# Mutations in an antibody Fv directed at a PemK/MazF family toxin

The target is a type II toxin-antitoxin system PemK/MazF family toxin from Sphingomonadales.

Target (residues cited without a prefix): MKRGDLILVREPNTPAGKPRPYVVVQRDSALDAPIRVTGCPLTSHLRGAEGQRPFVAPTAANGLRLPSEVQVDLIYTHPVERIDGVIGSLDVATMQAIDIALRRWLAL

Starting Fv (heavy chain H: and light chain L:, each numbered sequentially): VH: QVQLQQWGAGLLKPSETLSLTCAVYGGSLDGYLWSWIRQPPGKGLEWIGEITESGKTNYNPSLKSRVTMSVDTSKNQFSLKVSSVTAADTAVYFCARGQYFTGQMAVWGKGTTVTVSS VL: QSVLTQPPSASGTPGQRVSISCSGSSSNIGKFAVWWYQQLPGTAPKLLIFSNKYRPSGVPDRFSGSKSGTSASLAISGLRSEDEADYYCAAWDSSLKAVVFGTGTKVTVL

Every structure and binding outcome described here is a computational prediction, not a measurement.

## E to R at position H:50, A to I at position L:33

The calculation strongly disfavors this variant against the starting design, which remains the incumbent. H:E50 forms a salt bridge with target R65, and L:A33 grazes T59, A60 and G63. The variant has no reliable pose, but charge repulsion and crowding are plausible causes.

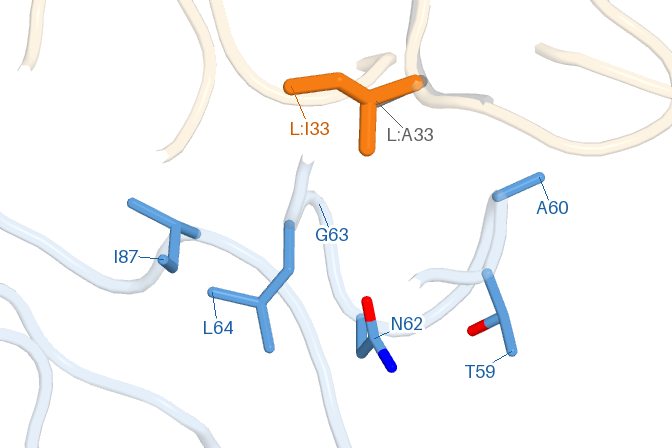
A to I at position L:33, overlaid on the incumbent's pose near T59, A60 and G63 (old side chain gray, new orange, target residues blue). Dashes in these pictures mark polar contacts in a single prediction; the discussion ignores those that don't recur across predictions.

## Q to Y at position H:99, A to G at position L:33

This pair comes out behind in the prediction. H:Q99 rests against target L8 and hydrogen bonds to the P19 backbone, an arrangement a rigid ring may not reproduce. Glycine also removes the methyl group near A60. The new contacts are uncertain.

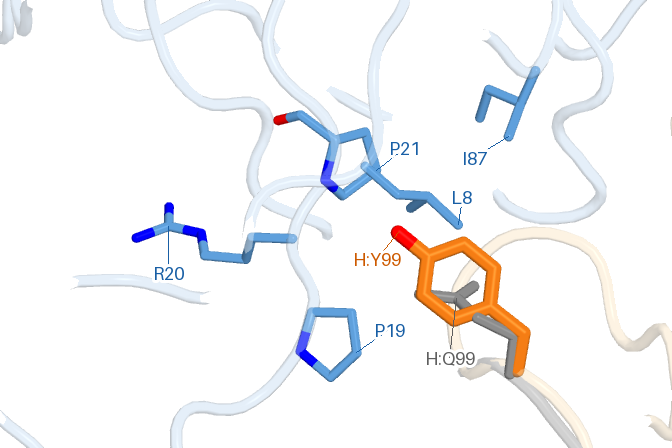
Q to Y at position H:99, overlaid on the incumbent's pose near target L8 and P19.

## G to Y at position H:31, S to F at position L:51

The variant is a much poorer predicted binder, with no dependable placement. Phenylalanine lacks the hydroxyl through which L:S51 bonds to the I87 backbone, while tyrosine adds bulk where H:G31 only brushes K18.

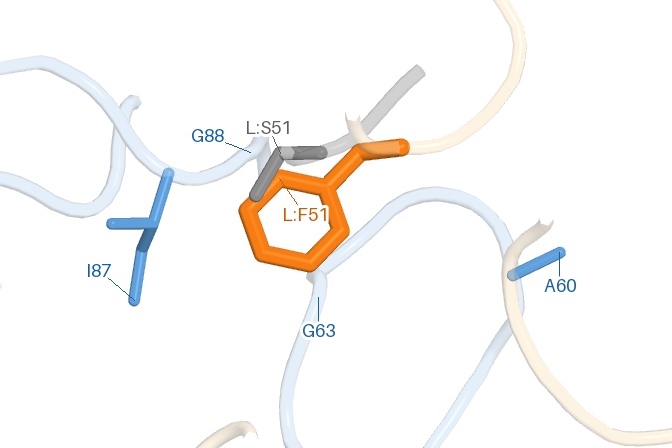
S to F at position L:51, beside I87 and G88.

## G to Q at position H:31, A to S at position L:33

These mutations are predicted to be strongly deleterious. Both original residues make only marginal contact, near K18 and A60 respectively, and the variant's pose is unresolved, so contacts do not explain the loss.

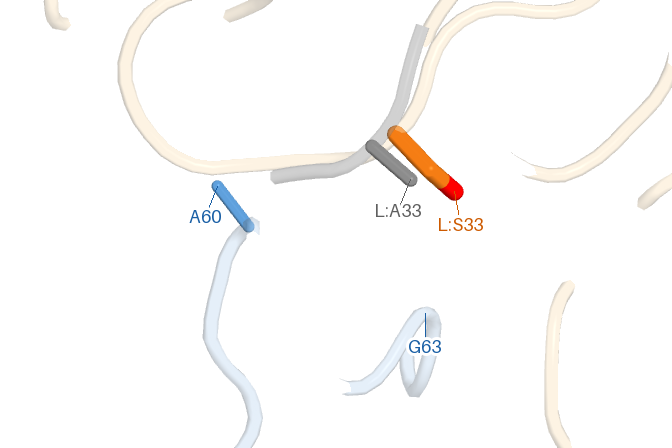
A to S at position L:33, near A60 and G63.

## Y to F at position H:100, A to D at position H:106

The calculation favors this variant, which becomes the incumbent. H:F100 lies against target L66 as the tyrosine does, suggesting that this contact needs no hydroxyl. Neither residue at H:106 touches the target consistently, leaving the gain unexplained.

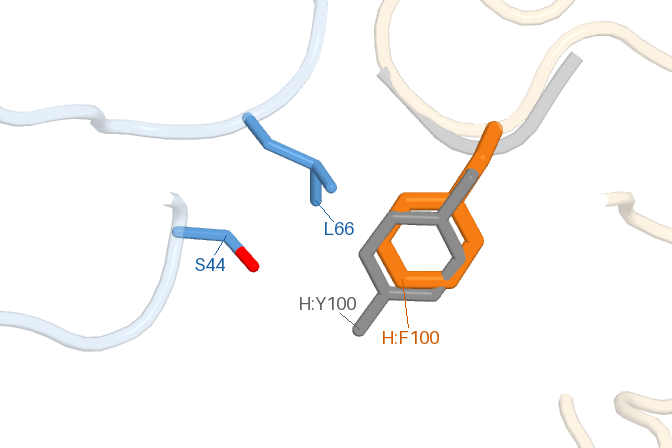
Y to F at position H:100, with target S44 and L66.

## F to L at position H:100, T to G at position H:102

The pair falls far behind in the prediction and cannot be placed reliably. In the incumbent, H:F100 meets target L66, and H:T102 meets G63 and L64. Losing both the ring and the threonine side chain may reduce packing and loosen CDR-H3.

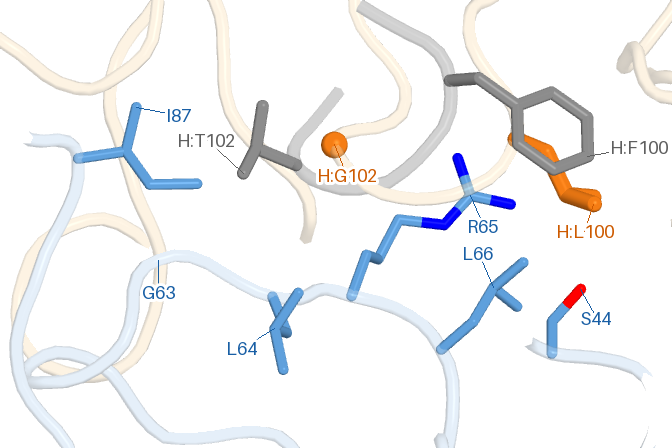
F to L at position H:100 and T to G at position H:102, with target G63, L64 and L66.

## Y to L at position H:32, L to E at position H:33

A large deleterious effect is predicted. H:Y32 lies against P19, a common aromatic-proline pairing that leucine may imitate poorly. H:L33 skims R65, and although glutamate could complement that charge, no convincing pose emerges.

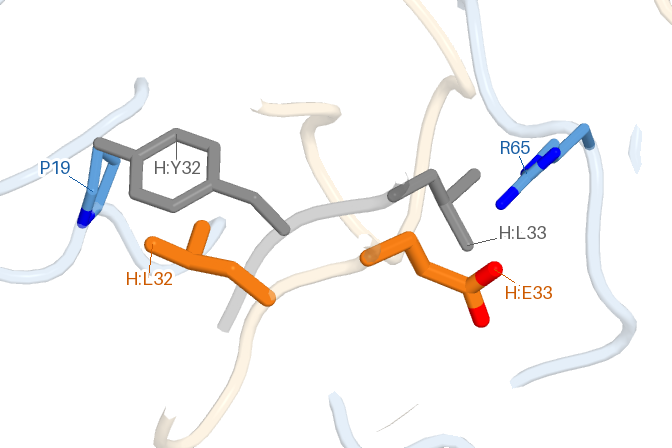
Y to L at position H:32 and L to E at position H:33, with P19 and R65.

## F to Y at positions H:100 and H:101

This variant is a better predicted binder and replaces the incumbent. The restored H:Y100 still contacts target L66. H:Y101 keeps the packing against P21, T43 and S44 and the main-chain hydrogen bonds with R65 and L66. It loses target L64 but gains a hydrogen bond to the S44 backbone, which may contribute to the improvement.

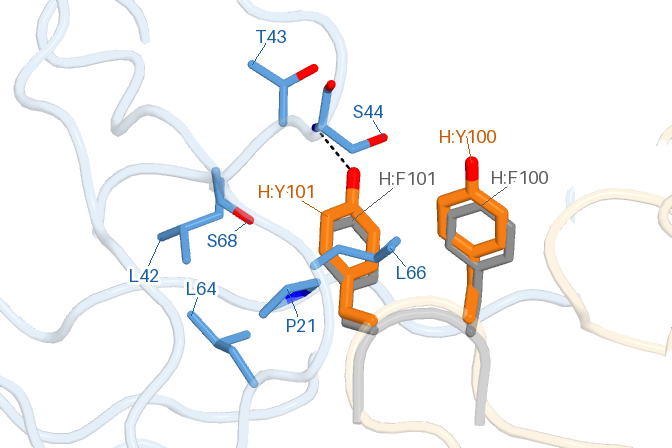
F to Y at positions H:100 and H:101, with target P21, S44 and L66.

## Y to W at position H:100, Y to P at position L:54

The combination is disfavored by the calculation. Tryptophan reaches beyond target L66 to P21, L42, T43, S44 and S68, while proline trades V86, I87 and G88 for D84. The pose shifts, creating some contacts but breaking the H:D30 salt bridge to K18 and separating H:Y32 from P19. The added packing apparently fails to offset these losses.

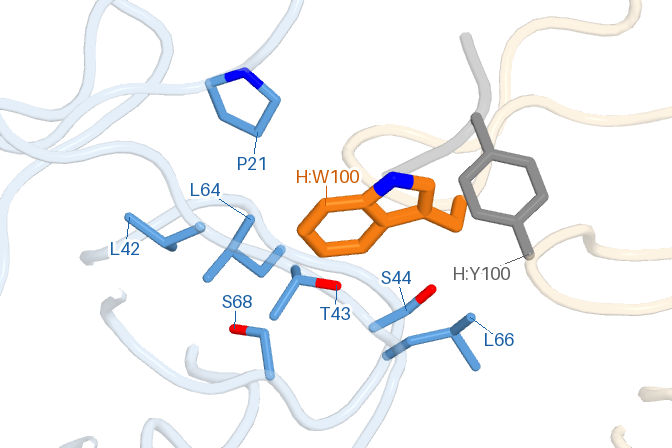
Y to W at position H:100, among target P21, L42, S44 and L66.

## Y to F at position H:100, K to T at position L:31

These mutations are predicted to be neutral, so the incumbent stays. Either ring covers target L66, and L:31 bonds to A60 through its main chain, which threonine also supplies.

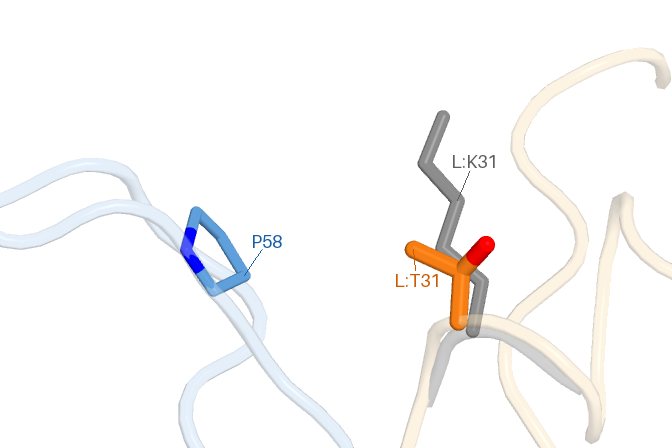
K to T at position L:31, near P58.

## D to L at position H:30, Y to T at position H:32

The prediction puts this variant far behind, without a trustworthy pose. Leucine cannot maintain the H:D30 salt bridge to K18, and threonine probably covers less of P19 than H:Y32 does.

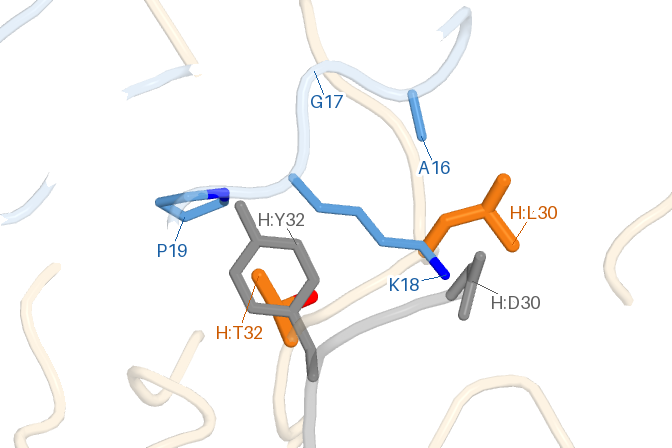
D to L at position H:30 and Y to T at position H:32, with K18 and P19.

## G to W at position H:31, Y to L at position L:54

The result is a far poorer predicted binder whose placement is uncertain. Tryptophan may crowd the loop near K18, and leucine removes the flat ring spanning V86, I87 and G88.

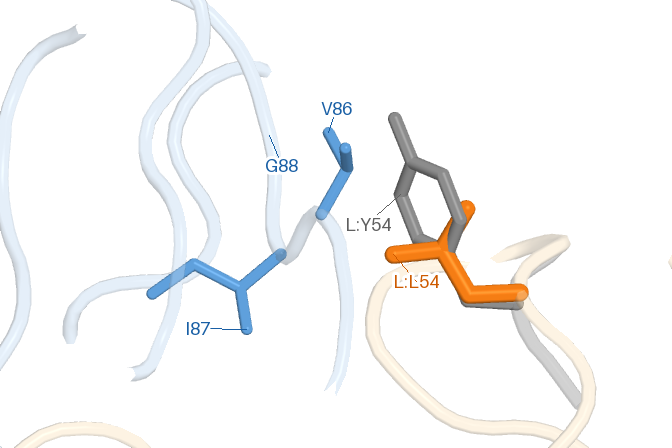
Y to L at position L:54, with V86, I87 and G88.

## G to D at position H:31, G to L at position H:103

The calculation heavily disfavors this pair and yields no clear pose. The glycines only graze K18 and R65, respectively. They may instead matter by allowing tight spacing or backbone angles that other residues resist.

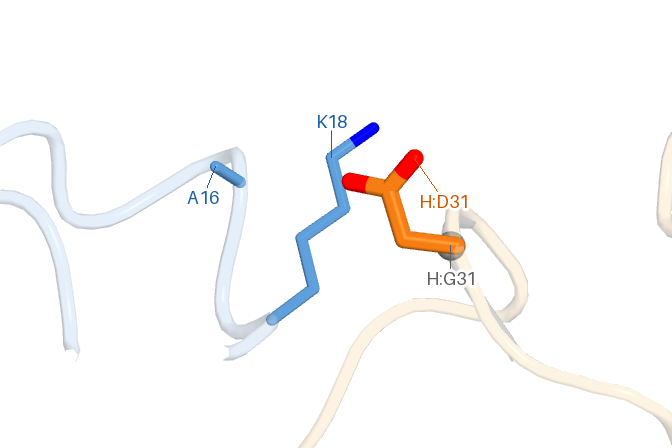
G to D at position H:31, overlaid on the incumbent's pose near A16 and K18.

## Y to F at position H:101, F to V at position L:50

Together these are predicted to be beneficial, and both are carried forward. H:F101 gives up hydrogen bonds to target S44 and L66 but adds packing against R20, L42 and L64. The smaller L:V50 retains I87. Elsewhere, H:Q99 regains target L8, and H:D30 loses its salt bridge. Better nonpolar fit may explain the gain, though neither mutation is tested alone.

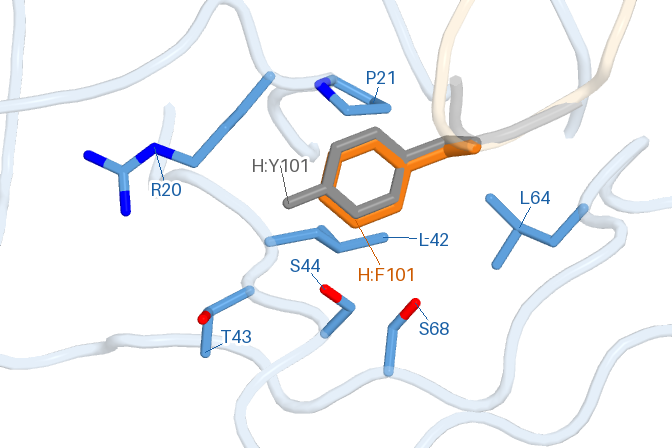
Y to F at position H:101, among target R20, P21, L42 and L64.

## Y to N at position H:32, E to R at position H:50

This variant trails the new incumbent by a wide margin in the prediction. Its pose is unresolved, but it removes the ring on P19 and gives the partner of R65 a like charge, either of which could be costly.

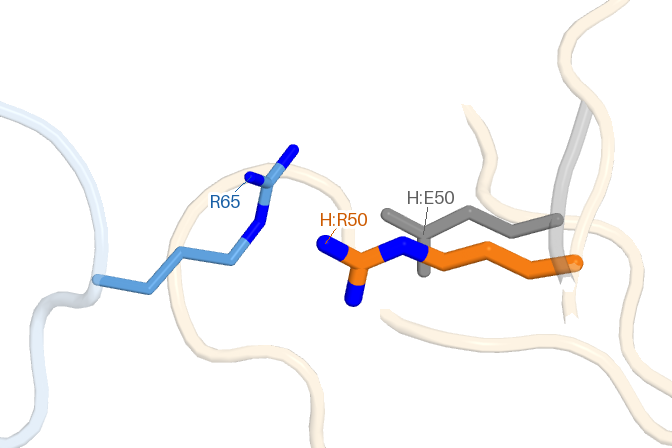
E to R at position H:50, beside R65.

## F to A at position H:101, A to V at position L:33

The predicted effect is severely deleterious. Alanine keeps the main-chain bond to R65 but packs only against P21, and L:V33 meets I87 rather than A60. In the shifted pose, H:Y100 takes up P21 and S44, while L:K31 loses its bond to A60. The neighboring ring appears unable to compensate.

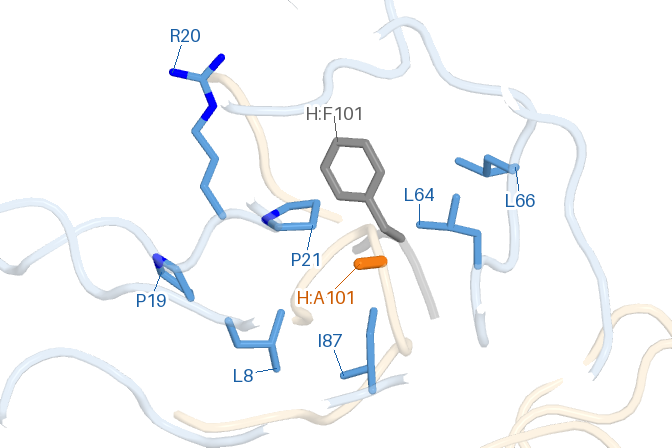
F to A at position H:101, with target R20, P21 and L64.

## Y to L at position L:54, V to I at position L:99

These mutations are strongly disfavored by the calculation. Leucine keeps V86 and I87 but loses G88, while L:99 still only brushes R65. H:F101 also loses R20, and L:V50 loses I87. Looser packing may contribute, although the contact changes are modest for so large a decline.

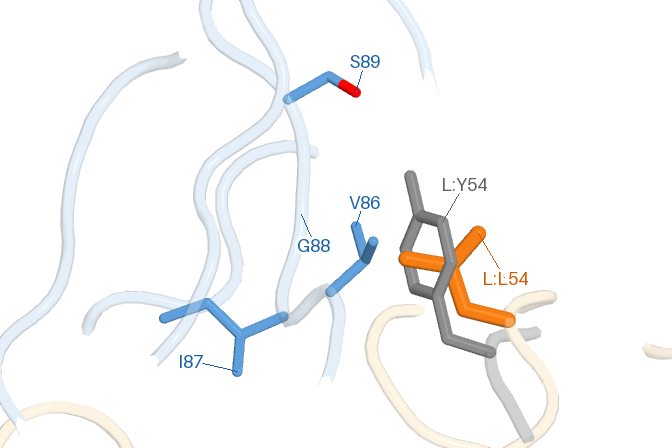
Y to L at position L:54, along V86 to S89.

## S to Y at position L:51, V to A at position L:99

The variant comes out far behind in the prediction, with no reliable pose. Tyrosine is probably too long to reproduce the serine's bond to the I87 backbone. L:V99 has little contact with R65, so any cost of shortening it may arise within the antibody.

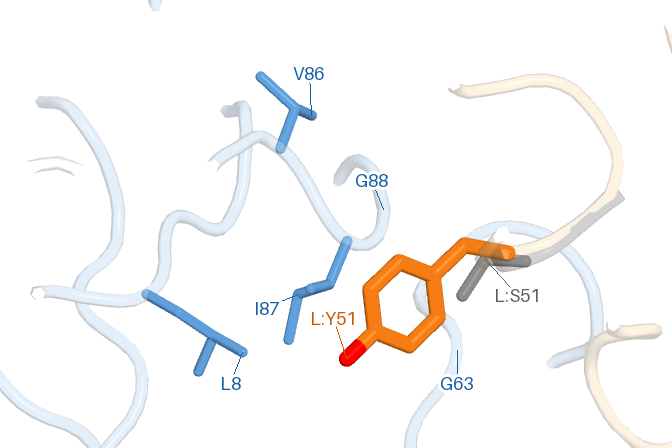
S to Y at position L:51, overlaid on the incumbent's pose near V86, I87 and G88.

## Final design

The best predicted design is: VH: QVQLQQWGAGLLKPSETLSLTCAVYGGSLDGYLWSWIRQPPGKGLEWIGEITESGKTNYNPSLKSRVTMSVDTSKNQFSLKVSSVTAADTAVYFCARGQYFTGQMDVWGKGTTVTVSS VL: QSVLTQPPSASGTPGQRVSISCSGSSSNIGKFAVWWYQQLPGTAPKLLIVSNKYRPSGVPDRFSGSKSGTSASLAISGLRSEDEADYYCAAWDSSLKAVVFGTGTKVTVL

Because H:100 and H:101 return to their starting residues, the net mutations are A to D at position H:106 and F to V at position L:50. Together they give a far better predicted binder than the start. Contacts do not readily explain this: L:50 meets I87 in both designs, and H:D106 lies near the like-charged D84.

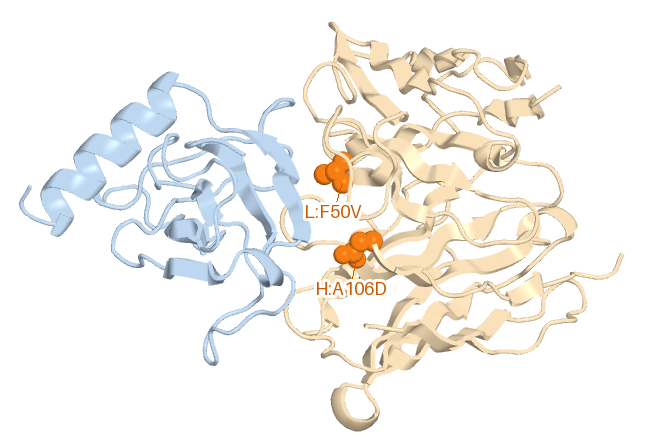
The final complex, with the target pale blue, the binder pale orange and side chains differing from the start as orange spheres.

## What the target wants from a binder

The predictions favor an aromatic CDR-H3: phenylalanine or tyrosine at H:101 against P21, T43 and S44, and either ring at H:100 against target L66. They also favor retaining tyrosines at H:32 over P19 and at L:54 along V86 to G88, with hydrophobic valine sufficing at L:50 against I87.

In the preferred model, acidic H:E50 and H:E53 pair with R65 and K18. Hydrogen bonds to the target backbone link H:F101 to R65, L:S51 to I87, and L:K31 and L:N52 to A60.

The calculations disfavor variants that reverse the charge at H:50, remove the rings at H:32, H:100, H:101 or L:54, or replace the small residues H:G31, H:G103, L:A33 and L:S51. Since every variant pairs two mutations, these single-position preferences remain inferences.